Designing a minibinder against a DUF6378 domain-containing protein from Pseudomonadota

Target sequence: MDLPIRPRRCNKHLPRIRLAAHTSRSDAQLRQSAPDILRQAAQTIDDRAAERDQEQERSMGRAVAAFNALTGHQMSERDGWLFMATLKIARATNTPTGNPDDYIDLAAYGALAGESVA

Starting binder sequence: GDDDESPEERARRRARRLRGAADEIVDALEENRGRDPDVIADAVIERLRRFLAGLDPDDPDERATAAIIKIGAIYLLSDEFPGLSPEEIARALQ

Computed backbone of the complex, before any changes:
């Protein structure tokens, strides 16, 4: 069972492999449509953007900057986001039941990779 | 290994390497669920260091693949473990 994960808060004992906020299952436990998944991915992205306005400690930009400073490389954020997408694929295929949050996060990471292409 | 592979074979090898690293991370996180954060972070880093040691340092494509894995890991671990800075994680993976 996954614990609720807030956009700014990370549970120290749970991997932050998901971007999505706690899965908001409706009272009827309605099946999410593909557009609903995309809306949740967009909301997750917006929530993290608002978080960056407050405090910018955990961003792909910082990860890339740390790596480039250490190694002299000029890597960009795109491949970091694509690797995070790969992590979600790996996690999603790890269990037969699947976790909808993995697919919300996968969509968000794909979009972030696309946004980073300049 | 410079020109021994076709471009398609090289792309398949890169995809396998990226997925392999992702699998190591997921496995480490699941194996250590519920443990102290420092233990979890160390387990992920150790798994990744072993995986990265298996990549060919003389192949530019394998170096680029390692860079991708490291950047993703720095992002993931700094976000999951606020006590670790991106710089600390980058050094630990070198």
């Amino acid at each position: 069972m996954d614990l609720p994960i807030r956009p700014r808060r990370c549970n120290k004992h749970l991997p932050r492999i998901r971007l999505a906020a706690h899965t908001s299952r409706s009272d009827a436990q309605l099946r999410q449509s593909a557009p609903d998944i995309l809306r949740q991915a967009a909301q997750t992205i917006d929530d993290r953007a608002a978080e960056r306005d407050q405090e910018q400690e955990r961003s792909m930009g910082r990860a890339v900057a740390a790596f480039n400073a250490l190694t002299g490389h000029q890597m960009s954020e795109r491949d970091g986001w694509l690797f995070m997408a790969t992590l979600k694929i790996a996690r999603a295929t790890n269990t037969p039941t699947g976790n909808p949050d993995d697919y919300i996060d996968l969509a968000a990471y794909g979009a972030l990779a696309g946004e980073s292409v300049a | 290994g410079d020109d021994d592979e076709s471009p398609e074979e090289r792309a398949r090898r890169r995809a396998r390497r990226l997925r392999g690293a992702a699998d190591e991370i997921v496995d480490a996180l699941e194996e250590n669920r519920g443990r102290d954060p420092d233990v979890i972070a160390d387990a992920v880093i150790e798994r990744l260091r072993r995986f990265l040691a298996g990549l060919d340092p003389d192949d530019p494509d394998e170096r680029a693949t390692a860079a991708i894995i490291k950047i993703g890991a720095i992002y993931l671990l700094s976000d999951e473990f606020p006590g670790l800075s991106p710089e600390e994680i980058a050094r630990a993976l070198q």

All structures and changes in binding described here were predicted, and none was measured.

The first mutant changed valine 26 to alanine in the binder's first helix and tyrosine 75 to valine in its third. It underperformed badly in silico. Val26 had rested on the target's Arg91, and Tyr75 on its Ser59, Met60, Trp81 and Met84. With both shortened, no reliable complex was predicted. Lost packing was a likely cause, though the edits could not be separated.

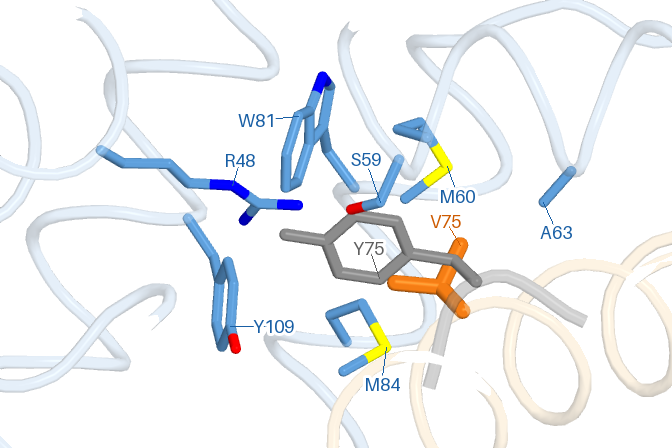
Tyrosine 75 to valine, with the old side chain gray, the new one orange and target residues, including Met60, Trp81 and Met84, blue. Dashes in these pictures mark polar contacts in a single prediction; the text goes by what most predictions agree on, which may be fewer bonds.

Changing aspartate 23 to asparagine and glutamate 30 to aspartate, both in the first helix, left predicted affinity level. Residue 23 went from grazing the target's Ala90 to grazing Ala90 and Asn94, and residue 30 made no lasting contact in either form.

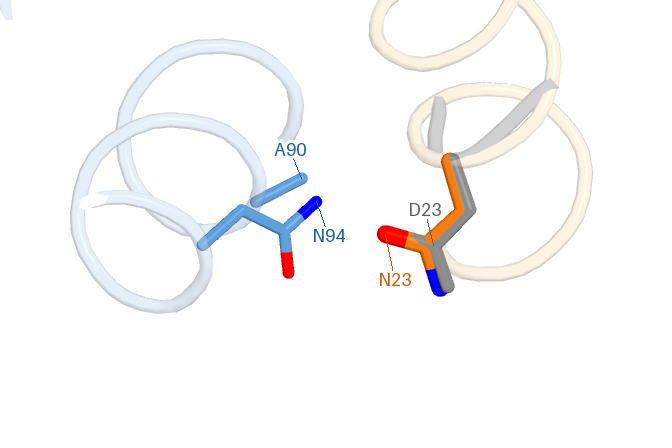
Aspartate 23 to asparagine, near the target's Ala90 and Asn94.

With arginine 35 to leucine in a loop and isoleucine 71 to glutamate in the third helix, predicted affinity fell steeply. Residue 35 lost only a faint touch on the target's His13. Ile71 had packed against the target's Val64, Phe67 and Met75, whereas Glu71 met Val64 and Gly80 and lay close to the target's negatively charged Asp79. Charge repulsion in a greasy site seemed the likelier culprit.

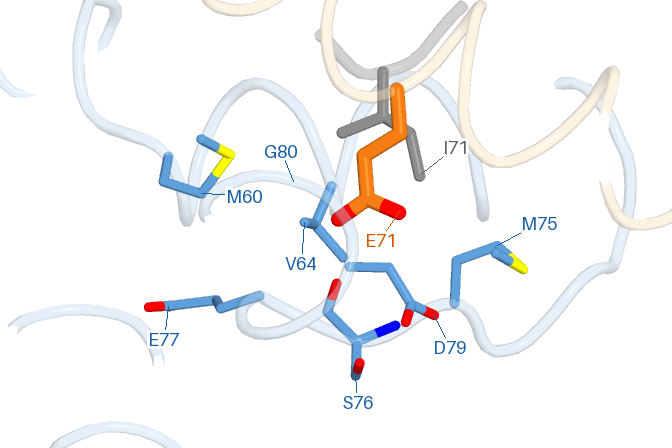
Isoleucine 71 to glutamate, among the target's Val64, Met75, Asp79 and Gly80.

Alanine 90 to tyrosine, in the fourth helix, outperformed the starting design in silico and became the incumbent. The alanine had scarcely reached the target's Ala66 and Leu70, but the tyrosine packed on Phe67, Leu70 and Thr71, probably covering nonpolar surface that a methyl group could not. The binder also shifted, and its Leu18 replaced its Ala22 and Ile69 against the target's Phe83.

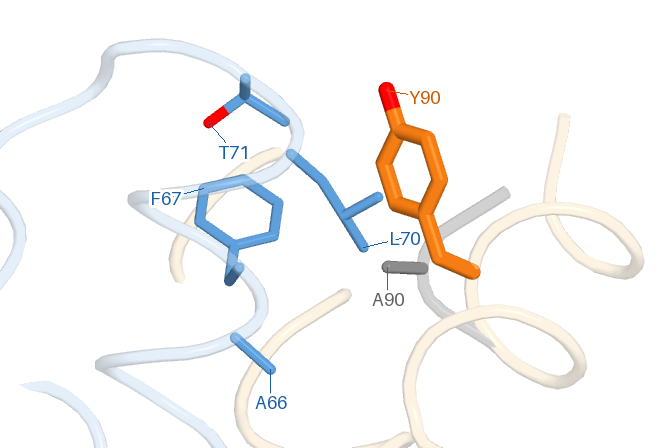
Alanine 90 to tyrosine, beside the target's Phe67, Leu70 and Thr71.

Alanine 22 to aspartate, in the first helix, caused a large fall in predicted affinity. Ala22 had sat against the target's Thr86 and Leu87. The aspartate kept these contacts, reached Phe83 and hydrogen-bonded to the backbone of Leu87 as the binder moved. The cost of burying a charge presumably outweighed those additions.

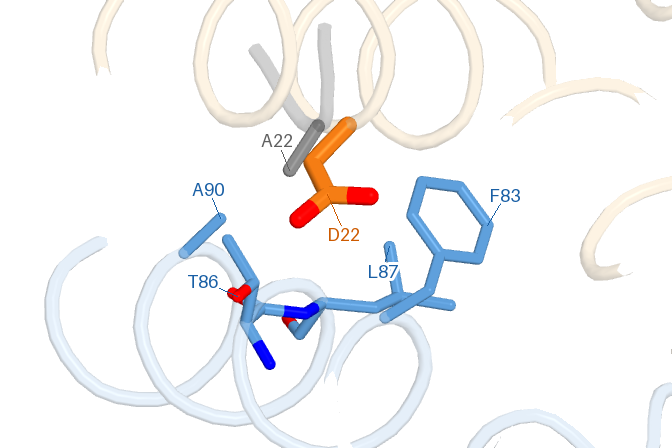
Alanine 22 to aspartate, facing the target's Phe83, Thr86 and Leu87.

The next mutant combined tyrosine 75 to glutamate with glutamate 80 to phenylalanine, both in the third helix, and underperformed in silico. Glu75 hydrogen-bonded to the target's Ser59 and still met Met60 and Met84, but lost Trp81. Glu80 had no stable partner in the incumbent, while Phe80 lay on the target's His13, Leu14 and Pro15. This new loop contact may have been too little to offset the missing ring at 75.

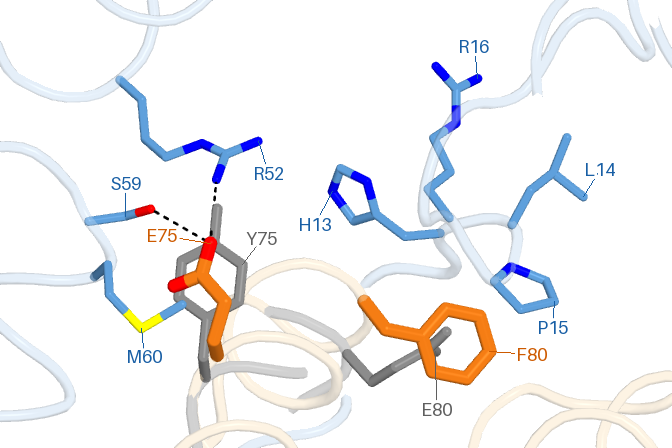
Tyrosine 75 to glutamate and glutamate 80 to phenylalanine, with the target's His13, Leu14, Pro15, Ser59 and Met60.

Predicted affinity hardly moved on changing leucine 18 to arginine in the first helix. The leucine had packed on the target's Phe83, and the arginine only brushed Phe83 and Thr86, suggesting that this packing was dispensable.

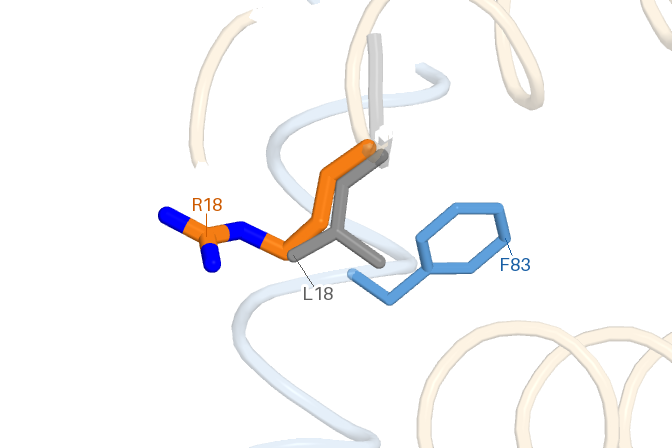
Leucine 18 to arginine, next to the target's Phe83.

Alanine 22 to proline performed on a par with the incumbent in silico. The proline kept the target's Thr86 and Leu87 and added Phe83, which the binder's Leu18 left as the pose adjusted. Although proline often disrupts helices, its compact, uncharged ring apparently fitted where aspartate had not.

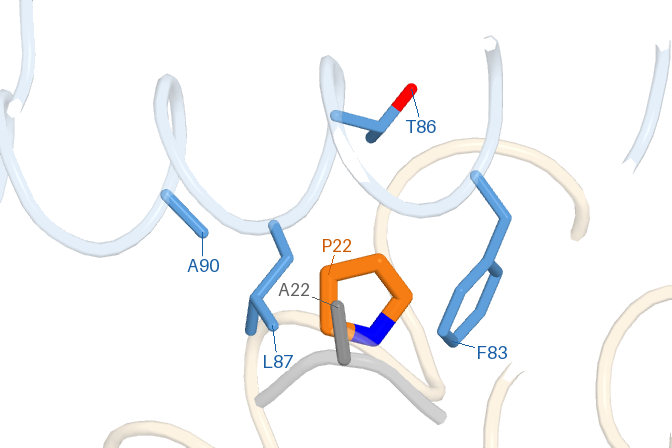
Alanine 22 to proline, against the target's Phe83, Thr86 and Leu87.

Pairing alanine 22 to isoleucine with glutamate 80 to valine sent predicted affinity sharply down. The complex could no longer be modelled with confidence, leaving no new contacts to read. Since Glu80 had lacked a steady partner, a branched side chain crowding the target's Thr86 and Leu87 from position 22 was the more plausible cause.

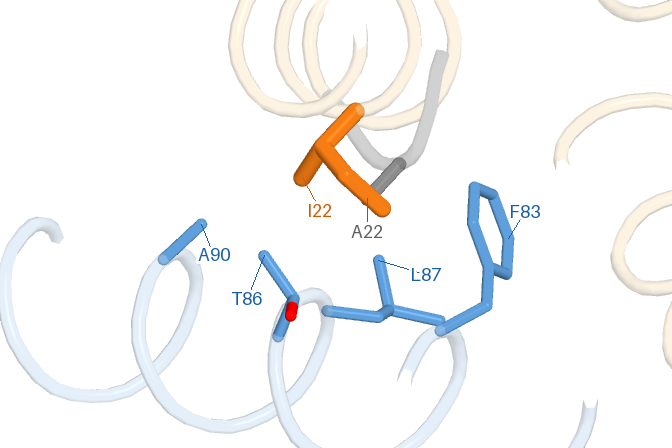
Alanine 22 to isoleucine, with the target's Phe83, Thr86, Leu87 and Ala90.

Glutamate 80 to aspartate made no appreciable difference to predicted affinity. In a shifted pose, the shorter acid packed on the target's Leu19, a contact the glutamate had lacked but which seemed to add little.

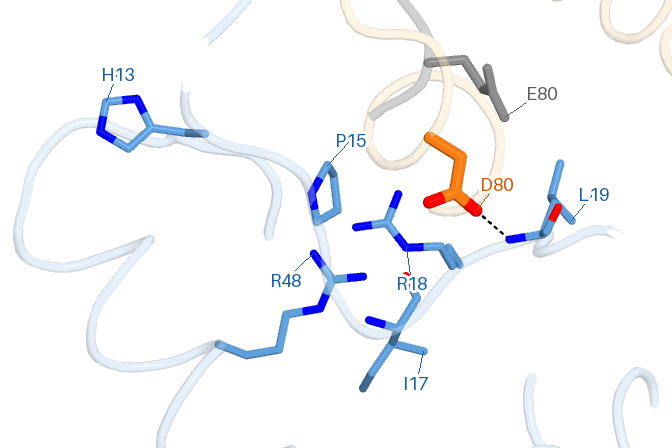
Glutamate 80 to aspartate, near the target's Pro15, Ile17 and Leu19.

A mutant carrying alanine 21 to tyrosine and valine 26 to tyrosine, both in the first helix, underperformed by a wide margin in silico. Residue 21 extended its reach from the target's Phe83 to Thr86 and Leu87, while residue 26 traded Ala90 for Leu87 and kept Arg91. The binder was displaced, perhaps because this closely packed face had no room for both rings.

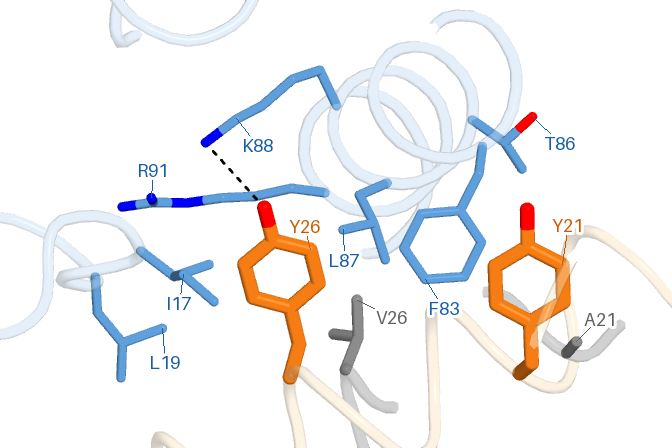
Alanine 21 to tyrosine and valine 26 to tyrosine, along the target's Phe83, Thr86, Leu87 and Arg91.

Predicted affinity also fell heavily with alanine 22 to valine plus isoleucine 71 to threonine. No dependable pose emerged. Valine may have crowded the target's Thr86 and Leu87, and the smaller, polar threonine may have underfilled the site formed by its Val64, Phe67 and Met75. Either edit could have been responsible.

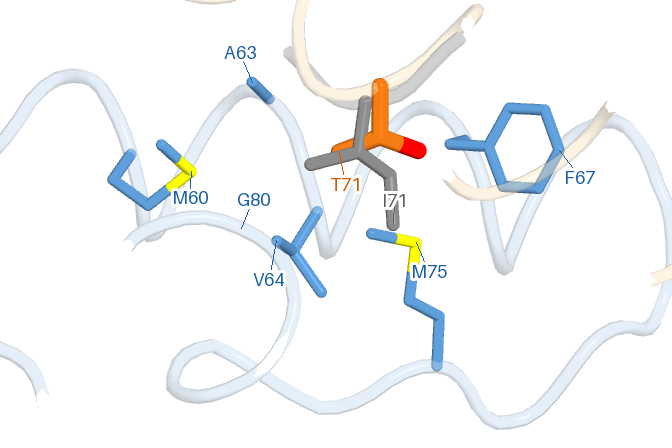
Isoleucine 71 to threonine, among the target's Val64, Phe67 and Met75.

Tyrosine 75 to phenylalanine, together with proline 82 to glutamate in the following loop, raised predicted affinity, and this mutant became the incumbent. Phe75 retained the tyrosine's contacts with the target's Ser59, Met60, Trp81 and Met84. Residue 82 went from skimming the target's Arg58 to skimming Arg6 and Asn11 as the pose changed. Shedding a hydroxyl may have suited the largely nonpolar pocket, or the glutamate may have favored the basic surroundings, but the contacts did not settle which edit helped.

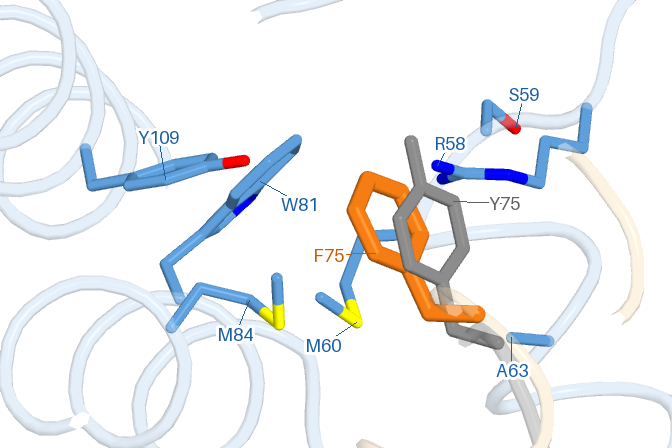
Tyrosine 75 to phenylalanine, with the target's Ser59, Met60, Trp81 and Met84.

Aspartate 79 to arginine, in the binder's third helix, matched the incumbent in silico. The aspartate had formed salt bridges with the target's Arg48 and Arg58. The arginine instead paired with Glu51 and hydrogen-bonded to the backbone of Arg58. With partners of both signs within reach, one set of polar interactions apparently replaced the other.

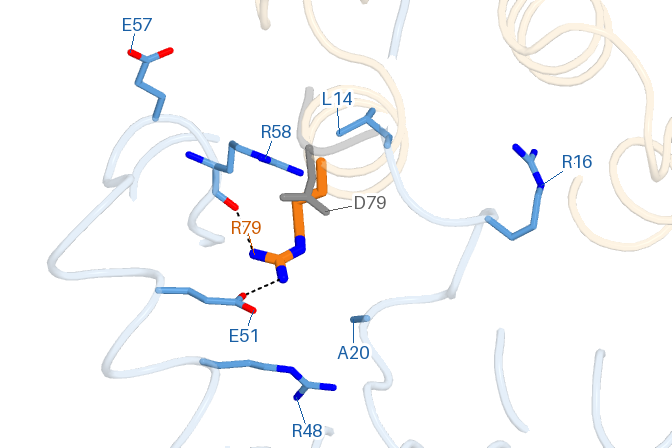
Aspartate 79 to arginine, among the target's Arg48, Glu51 and Arg58.

Aspartate 23 to asparagine, this time alone, left predicted affinity essentially unchanged. Both side chains only grazed the target's Ala90, so the charge at this peripheral position appeared unimportant.

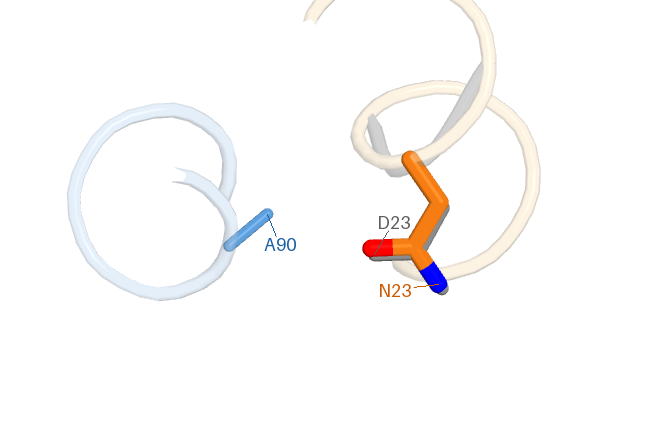
Aspartate 23 to asparagine, beside the target's Ala90.

On changing isoleucine 25 to phenylalanine in the first helix, predicted affinity fell. Ile25 had packed on both Phe83 and Leu87 of the target, but the phenylalanine kept only Leu87, and the binder's Val26 lost the target's Asn94. The flat, bulkier ring probably fitted this surface less well.

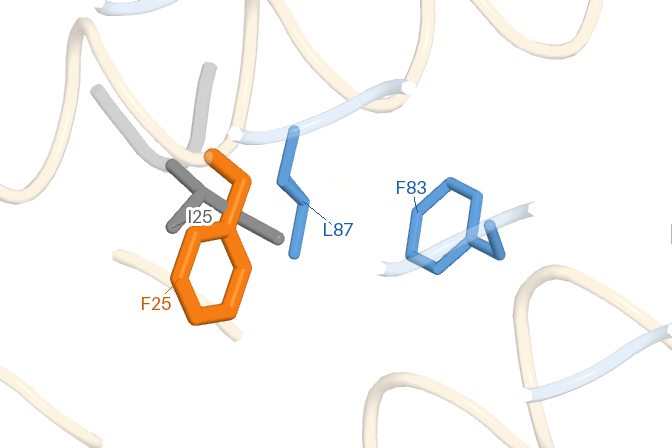
Isoleucine 25 to phenylalanine, by the target's Phe83 and Leu87.

Glutamate 80 to isoleucine, with glycine 83 to tryptophan in the adjoining loop, underperformed the incumbent in silico. Both original residues had made only glancing contacts. Ile80 packed on the target's Asn11 and Pro15 and formed a backbone hydrogen bond with Asn11, and Trp83 lay against the target's Arg8. These gains did not explain the decline, though replacing a flexible glycine might have strained the binder's loop.

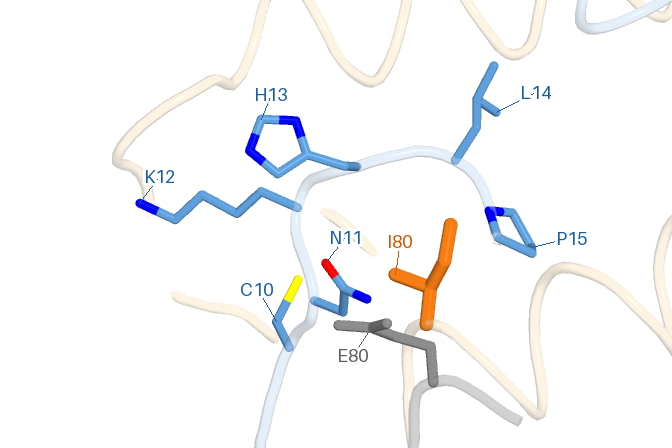
Glutamate 80 to isoleucine, near the target's Asn11, Leu14 and Pro15.

The best design overall carried alanine 90 to tyrosine, tyrosine 75 to phenylalanine and proline 82 to glutamate. It outperformed the starting design in silico, with a confidently modelled interface.

Final binder sequence: GDDDESPEERARRRARRLRGAADEIVDALEENRGRDPDVIADAVIERLRRFLAGLDPDDPDERATAAIIKIGAIFLLSDEFEGLSPEEIYRALQ

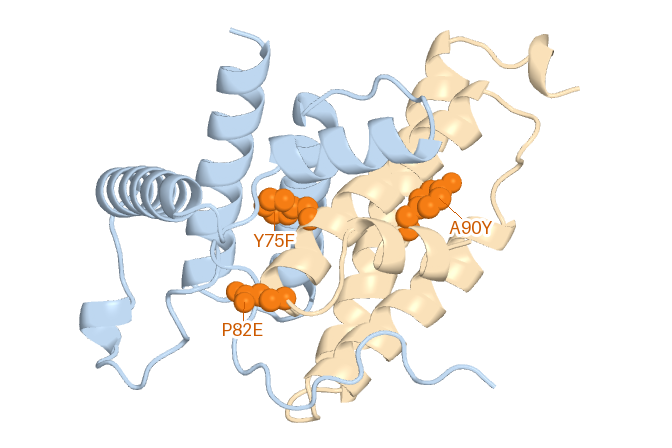
The final complex, with the target pale blue, the binder pale orange and side chains that differ from the start as orange spheres.

Overall, the predictions favored a binder with well-fitted nonpolar side chains against the target's helices. They favored an aromatic ring at binder position 75 by the target's Met60, Trp81 and Met84, isoleucine at 71 against Val64, Phe67 and Met75, and tyrosine at 90 over Phe67, Leu70 and Thr71, the only edit to help on its own. Along the target's helix from Phe83 to Arg91, they preferred compact binder residues: alanine at 21, alanine or proline at 22, isoleucine at 25 and valine at 26. Binder positions 18, 23, 30 and 79 tolerated the polar or charged replacements tried.

The designs to avoid were those with an acid at binder position 22, 71 or 75, branched residues at 22, aromatic bulk at 21, 25 or 26, or hydrophobic replacements at 80, although only aspartate at 22 and phenylalanine at 25 were tested singly. Extra contacts, particularly with the target's N-terminal loop, did not in themselves raise predicted affinity.